# Mutating a nanobody against a Bacillaceae antirepressor domain protein

The target is an antirepressor protein C-terminal domain-containing protein from Bacillaceae, and the sequence used here may be just one domain of it. The site spans helices and adjoining loops, mixing hydrophobic side chains with several lysines.

Target sequence: MNQSLVKILLKAKELNQWVPAKFLAKYGIQKVNLLNLEDEDLILTKKSKSDGVQLKLTLKGYHYFNK

The binder is a 126-residue nanobody (VHH), starting as: QVQLQESGGGLVQAGGSLRLSCAASGRTFSTLHMGWYRQAPGKEREFVATIFDVGLTFYADSVKGRFTISRDNAKNTVYLQMNSLKPEDTAVYYCAAVDGGADVTSVFRPDGADYWGQGTQVTVSS

Predicted complex (target, then binder):
């Protein structure tokens, strides 16, 4: 996974902030990546009217990427 | 090279609002990560808000829900809308930029930016 993407998600978790997936396209994130990460319990997802699909690392996800 | 100039600071009563502007001169504004930082007398400079080149924003916990960062790439300008101001928000506010090729997390460090403005004073009276 792209290092900038990982760093953004780690920082967002530290700030307790959801990240709209639309902003992560530059870093190569795709729908299949979100599904796989969610299946592994590494992210949570939600949908909002203004931002579409948003994601946040779970605690498991944070520890997995923050080695 | 990028040069940054803040404007919009001033004196305001608690509960009031201000909008800060930061004009950038340079050819690559759209590739910069932009941020606002602040420094109160006797304190370390602290991160306030950042907006990445792609538009993703982050805020310090102390300003979430009250401050909004935005950018207008056509005008080479970043804004900080500050609502519900408190005396604790009193500080010199600095606009800063991080080169898009740099480590994306540099915007969160108080000394991580490549370019800095001269600052604009915000004073919130009780």
């Amino acid at each position: 996974m792209n290092q900038s993407l990982v760093k953004i998600l780690l920082k967002a978790k530290e700030l307790n902030q959801w990240v709209p997936a639309k902003f992560l396209a530059k870093y190569g994130i795709q729908k299949v990546n979100l599904l796989n990460l969610e299946d592994e319990d590494l992210i949570l997802t939600k949908k909002s009217k203004s931002d579409g699909v948003q994601l946040k690392l779970t605690l498991k996800g944070y520890h997995y990427f923050n080695k | 090279q990028v040069q940054l100039q803040e404007s919009g600071g001033g004196l305001v009563q608690a509960g009031g609002s201000l909008r800060l502007s930061c004009a950038a001169s340079g050819r690559t504004f759209s590739t910069l990560h932009m941020g606002w930082y602040r420094q109160a007398p006797g304190k370390e400079r602290e991160f306030v808000a950042t907006i990445f080149d792609v538009g993703l924003t982050f805020y310090a916990d102390s300003v979430k829900g009250r401050f909004t960062i935005s950018r207008d790439n056509a005008k080479n300008t970043v804004y900080l809308q500050m609502n519900s101001l408190k005396p604790e928000d009193t500080a010199v506010y600095y606009c800063a930029a991080v080169d898009g090729g740099a480590d994306v997390t540099s915007v969160f460090r108080p000394d991580g930016a490549d370019y800095w403005g001269q600052g604009t004073q915000v004073t919130v009276s009780s």

Every structure and every effect on binding below is computed rather than measured, so treat each as a presumably reasonable guess. Numbering runs sequentially along each chain and follows no antibody scheme.

In the starting model, the binder's CDR2 covers the hydrophobic part of the site. Phe52 rests on target Ile8, Leu56 on target Val19 and Phe23, and Phe58 on target Ala12, Leu15 and Gln17. Binder Asp53 and Val54 meet target Lys26, while CDR3 lies along target Ser4, Lys7 and Lys11. All mutations are in the binder, and each mutant is made from, and compared with, the best design so far.

## Mutant 1: glutamate in place of Phe52, valine in place of Phe58

Predicted binding is far weaker with this pair, and the binder can no longer be placed reliably. The two CDR2 rings normally cover target Ile8, Ala12, Leu15 and Gln17. Putting a charge beside Ile8 and shrinking the other side chain could both hurt, but their effects cannot be separated.

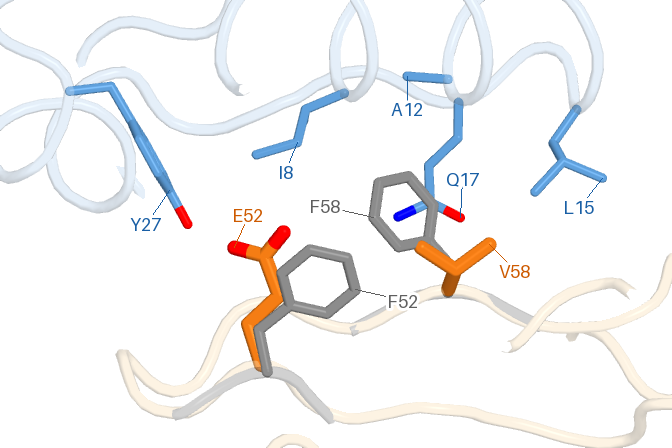
Glutamate in place of Phe52 and valine in place of Phe58, laid onto the earlier pose, with old side chains gray, new ones orange and target residues, including Ile8, Ala12 and Leu15, blue. Each close-up shows one of several predicted models, with close polar atoms joined by dashes; the discussion ignores those that don't recur across predictions.

## Mutant 2: threonine in place of Leu56, glycine in place of Asp103

These mutations make predicted binding much weaker. In the starting design, Leu56 lies against target Val19 and Phe23, and Asp103 in CDR3 forms a salt bridge with target Lys7. Threonine offers less hydrophobic surface, while glycine removes the charge and may loosen the loop. With no trustworthy pose for the mutant, both explanations remain inferences.

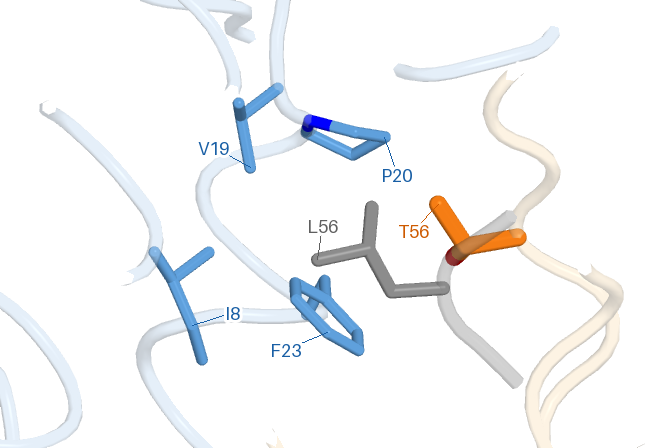
Threonine in place of Leu56, near target Ile8, Val19, Pro20 and Phe23.

## Mutant 3: isoleucine in place of Phe58, threonine in place of Asp103

Again predicted binding is far weaker, and the binder's position is uncertain. Isoleucine is hydrophobic but lacks the flat face that Phe58 lays across target Ala12, Leu15 and Gln17. Neutral threonine cannot keep the salt bridge to target Lys7. Either loss might be responsible.

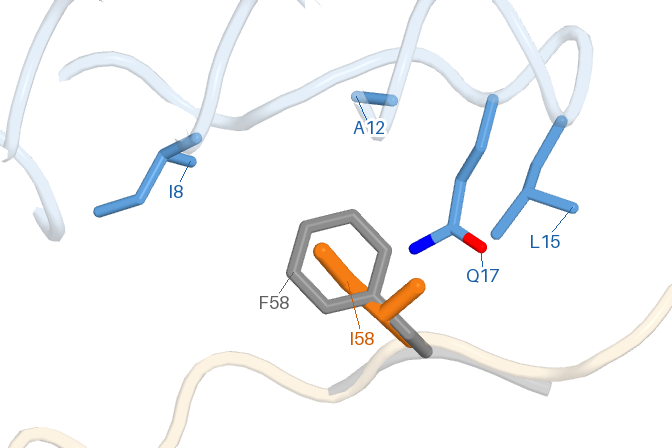
Isoleucine in place of Phe58, near target Ile8, Ala12, Leu15 and Gln17.

## Mutant 4: glutamate in place of Asp53

Predicted binding is about the same with glutamate. The longer CDR2 side chain keeps the salt bridge to target Lys26 and adds a hydrogen bond to target Tyr27. Either acid seems able to reach the flexible lysine, and the extra bond brings no evident benefit, so Asp53 stays.

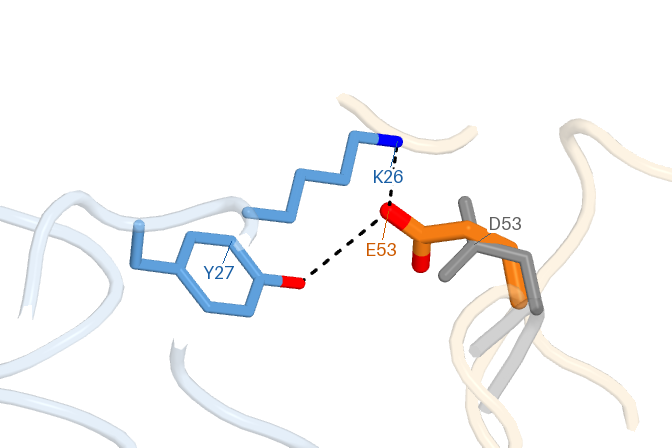
Glutamate in place of Asp53, with target Lys26 and Tyr27.

## Mutant 5: isoleucine in place of Leu56, aspartate in place of Thr105

This combination weakens predicted binding. Ile56 still meets target Val19 and Phe23, as leucine does, but Asp105 in CDR3 only grazes target Lys7, which threonine rests against. No salt bridge appears despite the opposite charges. The reduced packing is a plausible cause, though isoleucine's different branching may also contribute.

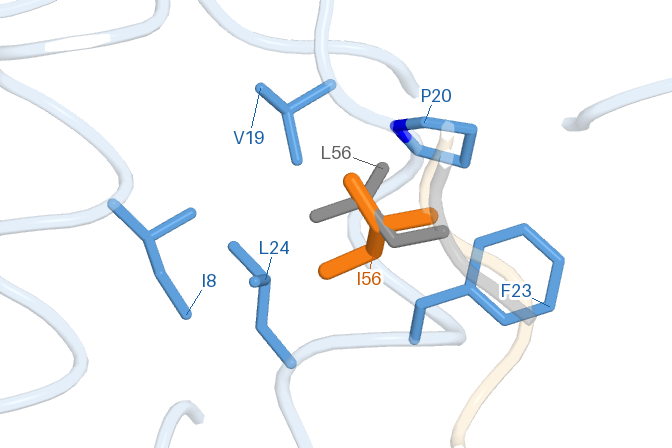
Isoleucine in place of Leu56, among target Ile8, Val19, Pro20, Phe23 and Leu24.

## Mutant 6: lysine in place of Leu56

Lysine alone makes predicted binding far weaker, leaving no dependable pose. Leucine's partners, target Val19 and Phe23, are nonpolar. A lysine tucked between them would probably have to shed water from its charged tip with nothing to compensate.

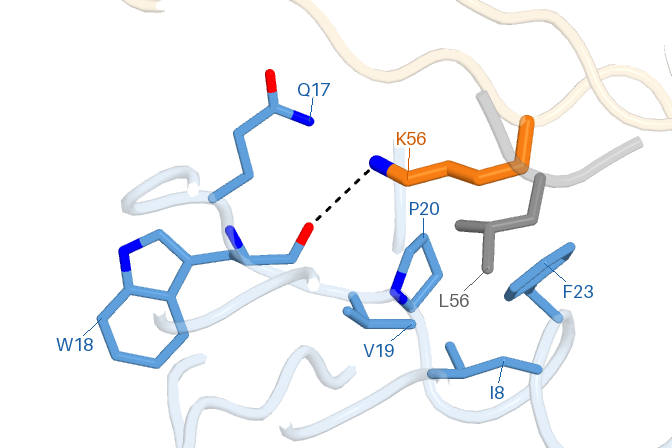
Lysine in place of Leu56, with target residues including Ile8, Val19 and Phe23.

## Mutant 7: tryptophan in place of Asp103

Predicted binding drops sharply with tryptophan, and the complex cannot be modelled with confidence. The mutation removes the acid that pairs with target Lys7 and introduces a bulky ring. That suggests the salt bridge matters, although crowding or a change in CDR3 shape could also be involved.

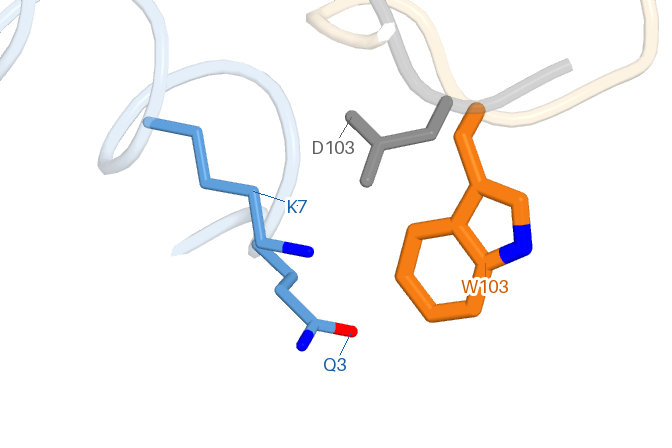
Tryptophan in place of Asp103, near target Gln3 and Lys7.

## Mutant 8: proline in place of Phe58

With proline, predicted binding is far weaker and no convincing pose emerges. Proline probably cannot span target Ala12, Leu15 and Gln17 as the aromatic ring does. It may also distort the main chain next to binder Thr57, whose backbone hydrogen-bonds to target Gln17.

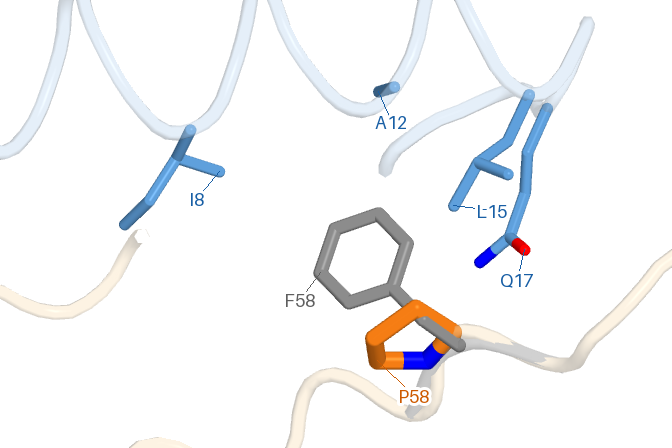
Proline in place of Phe58, laid onto the earlier pose beside target Ile8, Ala12, Leu15 and Gln17.

## Mutant 9: leucine in place of Thr105

Leucine makes predicted binding stronger. Where threonine touches only target Lys7, leucine reaches both Lys7 and Lys11, and neighboring binder Val104 gains contact with Lys7 too. A lysine has a long hydrocarbon stem beneath its charge, and these two, about a helical turn apart, seem to offer a shelf for a hydrophobic side chain. Leu105 is carried forward.

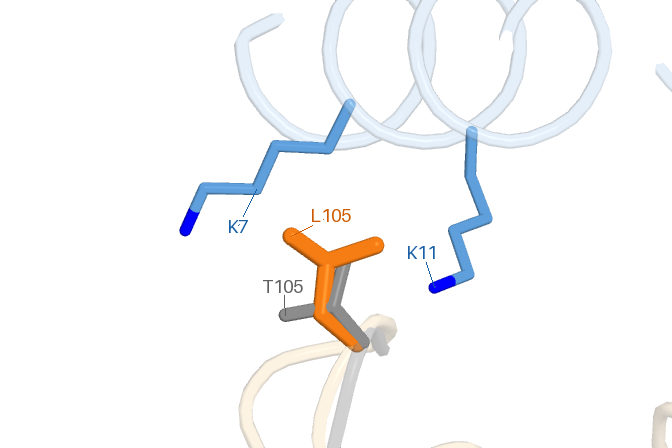
Leucine in place of Thr105, with target Lys7 and Lys11.

## Mutant 10: threonine in place of Val54

Predicted binding is stronger again with threonine. Valine at this CDR2 position contacts target Phe23 and Lys26, whereas threonine here rests only on Lys26. The two are similar in shape, with a hydroxyl replacing a methyl group, and the contacts do not explain the gain. Thr54 joins Leu105 in the best design so far.

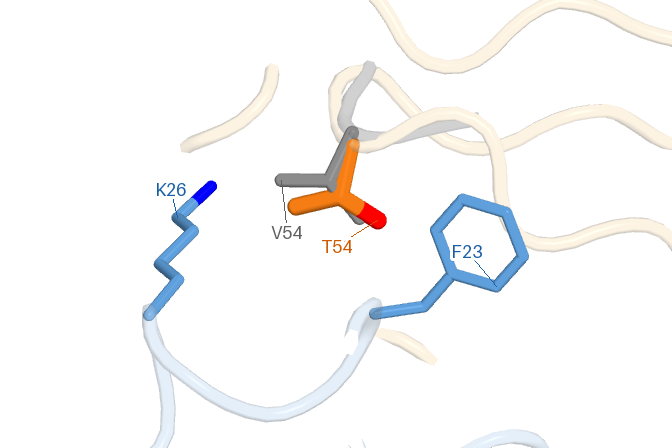
Threonine in place of Val54, with target Phe23 and Lys26.

## Mutant 11: tryptophan in place of Val104

This mutation leaves predicted binding much weaker. Val104 in CDR3 nestles among target Ser4, Lys7, Ile8 and Tyr27, and tryptophan keeps only Lys7 and Ile8. Binder Phe52 also leaves target Ile8, and Asp103 loses both its packing and its salt bridge with target Lys7. The ring is probably too large for the space and displaces its neighbors.

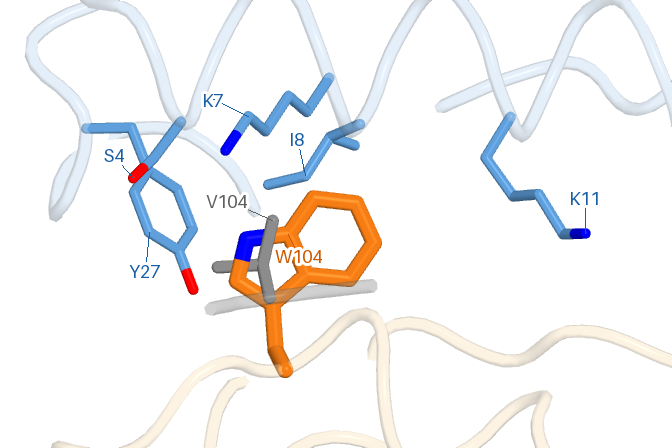
Tryptophan in place of Val104, among target Ser4, Lys7, Ile8, Lys11 and Tyr27.

## Mutant 12: serine in place of Ala102

Serine leaves predicted binding essentially unchanged. Neither side chain makes lasting contact with the target from this CDR3 position, so the added hydroxyl presumably has little to act on. Ala102 is retained.

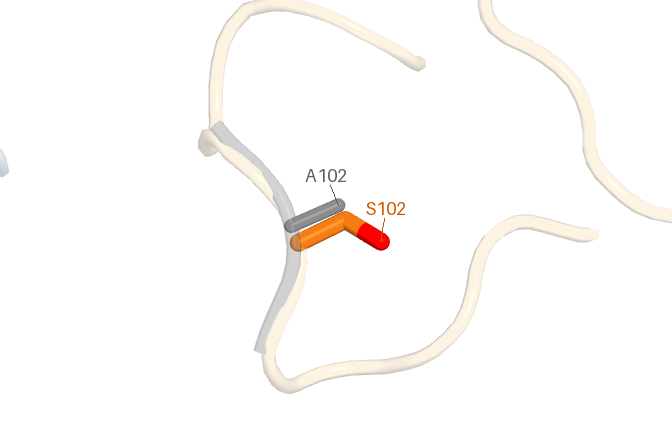
Serine in place of Ala102, with no target residue close enough to draw.

## Mutant 13: asparagine in place of His33, tyrosine in place of Ala113

Together these give stronger predicted binding. His33 in CDR1 only brushes target Lys26 and Tyr27, and Asn33 has no consistent target contact. Neither does position 113 in CDR3, before or after.

The differences appear elsewhere. Binder Leu56 gains contact with target Ile8, and the backbone of binder Gly100 hydrogen-bonds to target Lys26. Meanwhile Phe52 leaves Ile8, and Asp103 stops packing against Lys7 but keeps its salt bridge. An indirect adjustment of the loops seems likely, though neither mutation can be credited alone. Both are carried forward.

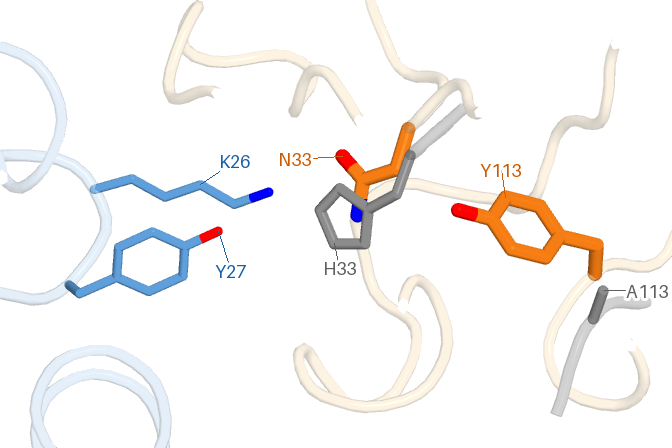
Asparagine in place of His33 and tyrosine in place of Ala113, with target Lys26 and Tyr27.

## Mutant 14: tyrosine in place of Asp53

Predicted binding is weaker with tyrosine. The ring leans on target Lys26 but cannot replace the salt bridge. The hydrogen bonds from binder Thr54 to the target's Phe23 backbone and from Gly100 to Lys26 also disappear, although binder Phe108 gains contact with target Leu15. Since glutamate is tolerated here, negative charge looks like the useful property.

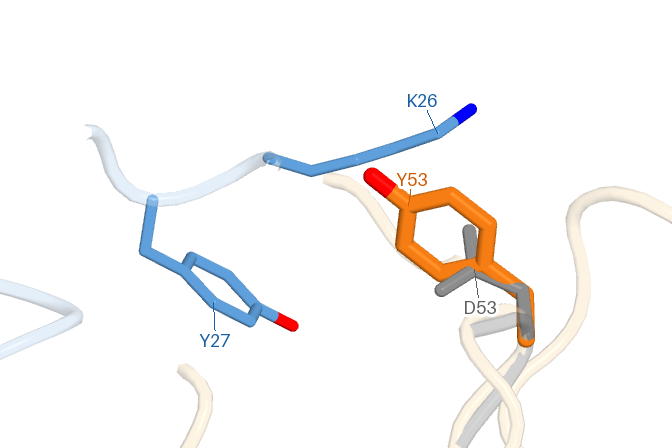
Tyrosine in place of Asp53, with target Lys26 and Tyr27.

## Mutant 15: phenylalanine in place of Thr54, aspartate in place of Phe108

The result is far weaker predicted binding. Phe54 touches target Phe23 but gives up threonine's hydrogen bond and its contact with target Lys26. That lysine also loses its bonds to binder Asp53 and Gly100, and Leu56 leaves target Ile8.

In CDR3, Asp108 keeps phenylalanine's contact with target Lys11 and adds a salt bridge, while binder Phe58 and the Leu105 backbone also engage Lys11. The disruption around Lys26 may outweigh these gains, but losing the Phe108 ring could be costly too.

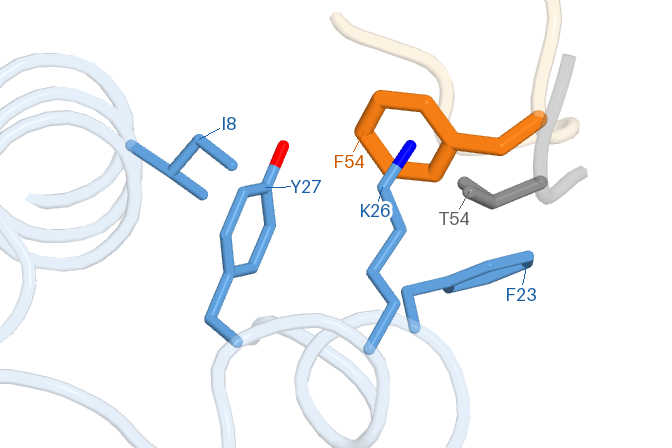
Phenylalanine in place of Thr54, near target Ile8, Phe23, Lys26 and Tyr27.

## Mutant 16: glutamine in place of both Tyr59 and Phe108

The two glutamines weaken predicted binding greatly. Tyr59 in CDR2 makes a backbone hydrogen bond to target Gln17, whereas Gln59 hardly reaches Leu15 or Gln17, suggesting that the main chain shifts. Gln108 still lies against target Lys11, which gains contact with binder Phe58 but loses Leu105. Thr54 also loses its hydrogen bond to target Phe23. Either missing ring could be behind the rearrangement.

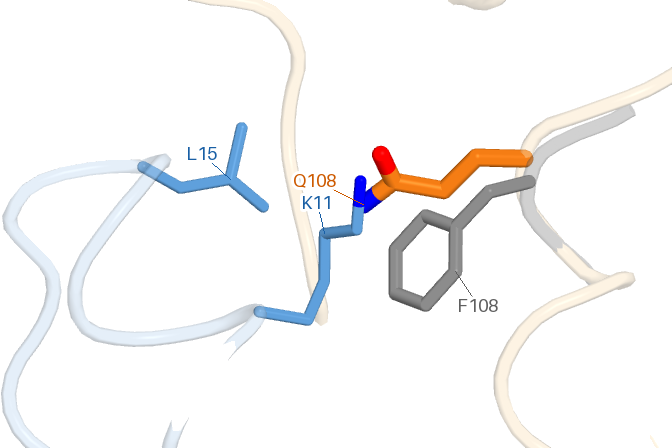
Glutamine in place of Phe108, with target Lys11 and Leu15.

## Mutant 17: phenylalanine in place of Thr54, tyrosine in place of Leu56

Predicted binding is far weaker with these two rings, even though both touch more of the target. Phe54 trades threonine's hydrogen bond for a spread across target Ile8, Phe23, Lys26 and Tyr27. Tyr56 keeps target Ile8 and Phe23, adds Val19 and Pro20, and hydrogen-bonds to Gln17 and the Trp18 backbone. Binder Phe58 also reaches target Lys11.

CDR3, however, loses the links from Gly100 to target Lys26, Val104 to Tyr27 and Leu105 to Lys11. Extra bulk in CDR2 may be levering the other loop out of position.

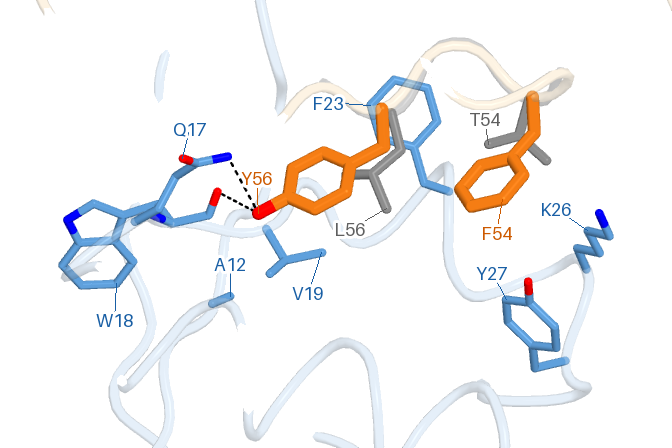
Phenylalanine in place of Thr54 and tyrosine in place of Leu56, with target residues including Gln17, Trp18, Phe23 and Lys26.

## Mutant 18: valine in place of Thr54

Restoring valine makes no real difference to predicted binding. It keeps the contact with target Lys26 and exchanges the hydrogen bond to the Phe23 backbone for packing against that residue. Threonine's advantage in mutant 10 may therefore depend on the surrounding sequence, with compact shape mattering more than the hydroxyl. Thr54 stays.

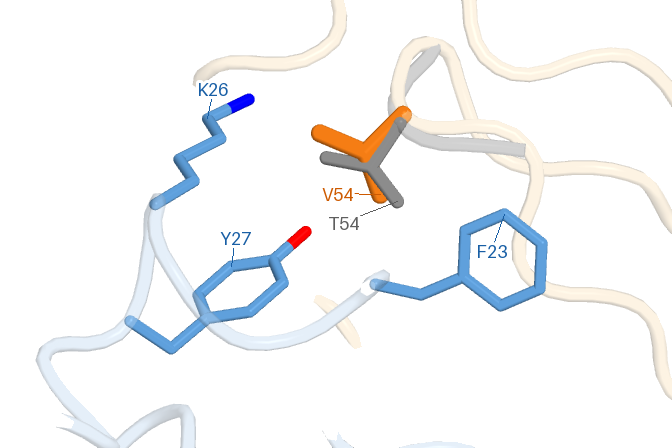
Valine in place of Thr54, with target Phe23, Lys26 and Tyr27.

## Mutant 19: phenylalanine in place of Leu56, asparagine in place of Phe58

This pair gives much weaker predicted binding, and the binder's placement becomes unreliable. Phenylalanine may crowd the space that leucine fills beside target Ile8 and Phe23. Small, polar asparagine is probably a poor cover for target Ala12 and Leu15. Neither effect is isolated, and neither mutation is kept.

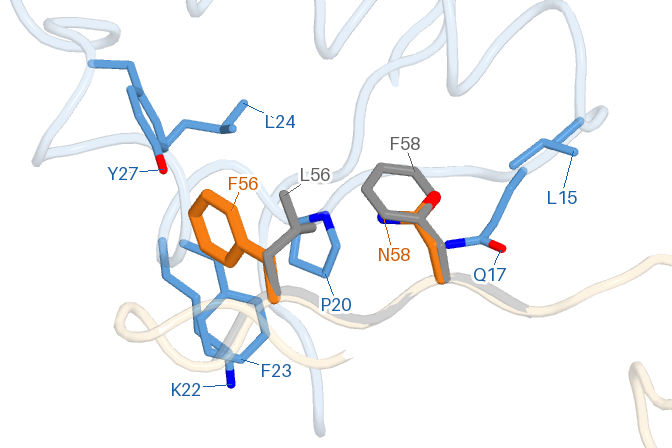
Phenylalanine in place of Leu56 and asparagine in place of Phe58, laid onto the earlier pose with target residues including Leu15, Gln17 and Phe23.

## The final design and what this target wants

The best design overall is mutant 13, with asparagine in place of His33, threonine in place of Val54, leucine in place of Thr105 and tyrosine in place of Ala113. Its predicted binding is far stronger than the starting design's, and its interface is modelled with confidence.

Final sequence: QVQLQESGGGLVQAGGSLRLSCAASGRTFSTLNMGWYRQAPGKEREFVATIFDTGLTFYADSVKGRFTISRDNAKNTVYLQMNSLKPEDTAVYYCAAVDGGADVLSVFRPDGYDYWGQGTQVTVSS

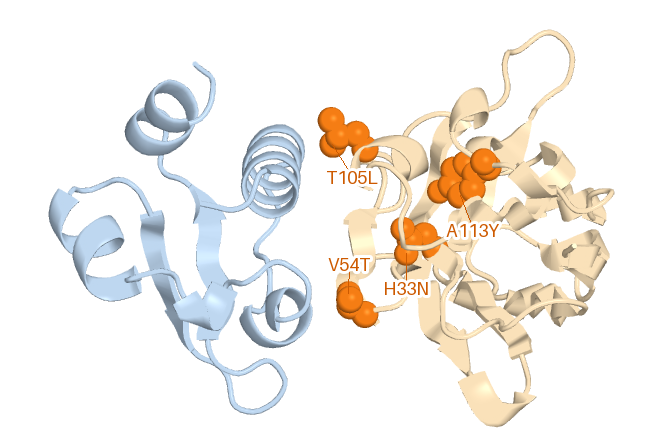
The whole final complex, with the target pale blue, the binder pale orange and side chains that differ from the start as orange spheres.

The predictions favor well-fitted hydrophobic side chains in CDR2: leucine at 56 against target Ile8 and Phe23, and phenylalanine at 58 over target Ala12, Leu15 and Gln17. Position 54 suits a compact threonine or valine. Hydrogen bonds involving the main chain support this patch, from the backbones of binder Thr57 and Tyr59 to target Gln17, and from framework Lys64 to the backbone of target Leu15.

Around the target's lysines, the predictions favor both charge pairing and packing. An acid at binder position 53 and the Gly100 backbone engage Lys26, and Asp103 pairs with Lys7. A small Val104 fits among target Ser4, Lys7, Ile8 and Tyr27, while hydrophobic Leu105 spans Lys7 and Lys11 and Phe108 rests on Lys11. Binder Asn33 and Tyr113 are supported only as a pair, and appear to act indirectly.

The predictions argue against lysine at 56, proline at 58, aromatic replacements for the acids at 53 and 103, and tryptophan at 104. Extra bulk at 54 and 56 and polar replacements for the rings at 52, 58, 59 and 108 also look unfavorable, though that evidence comes only from double mutants. A new contact is best judged by what happens to the rest of the interface, since the favored designs keep CDR2 and CDR3 seated together.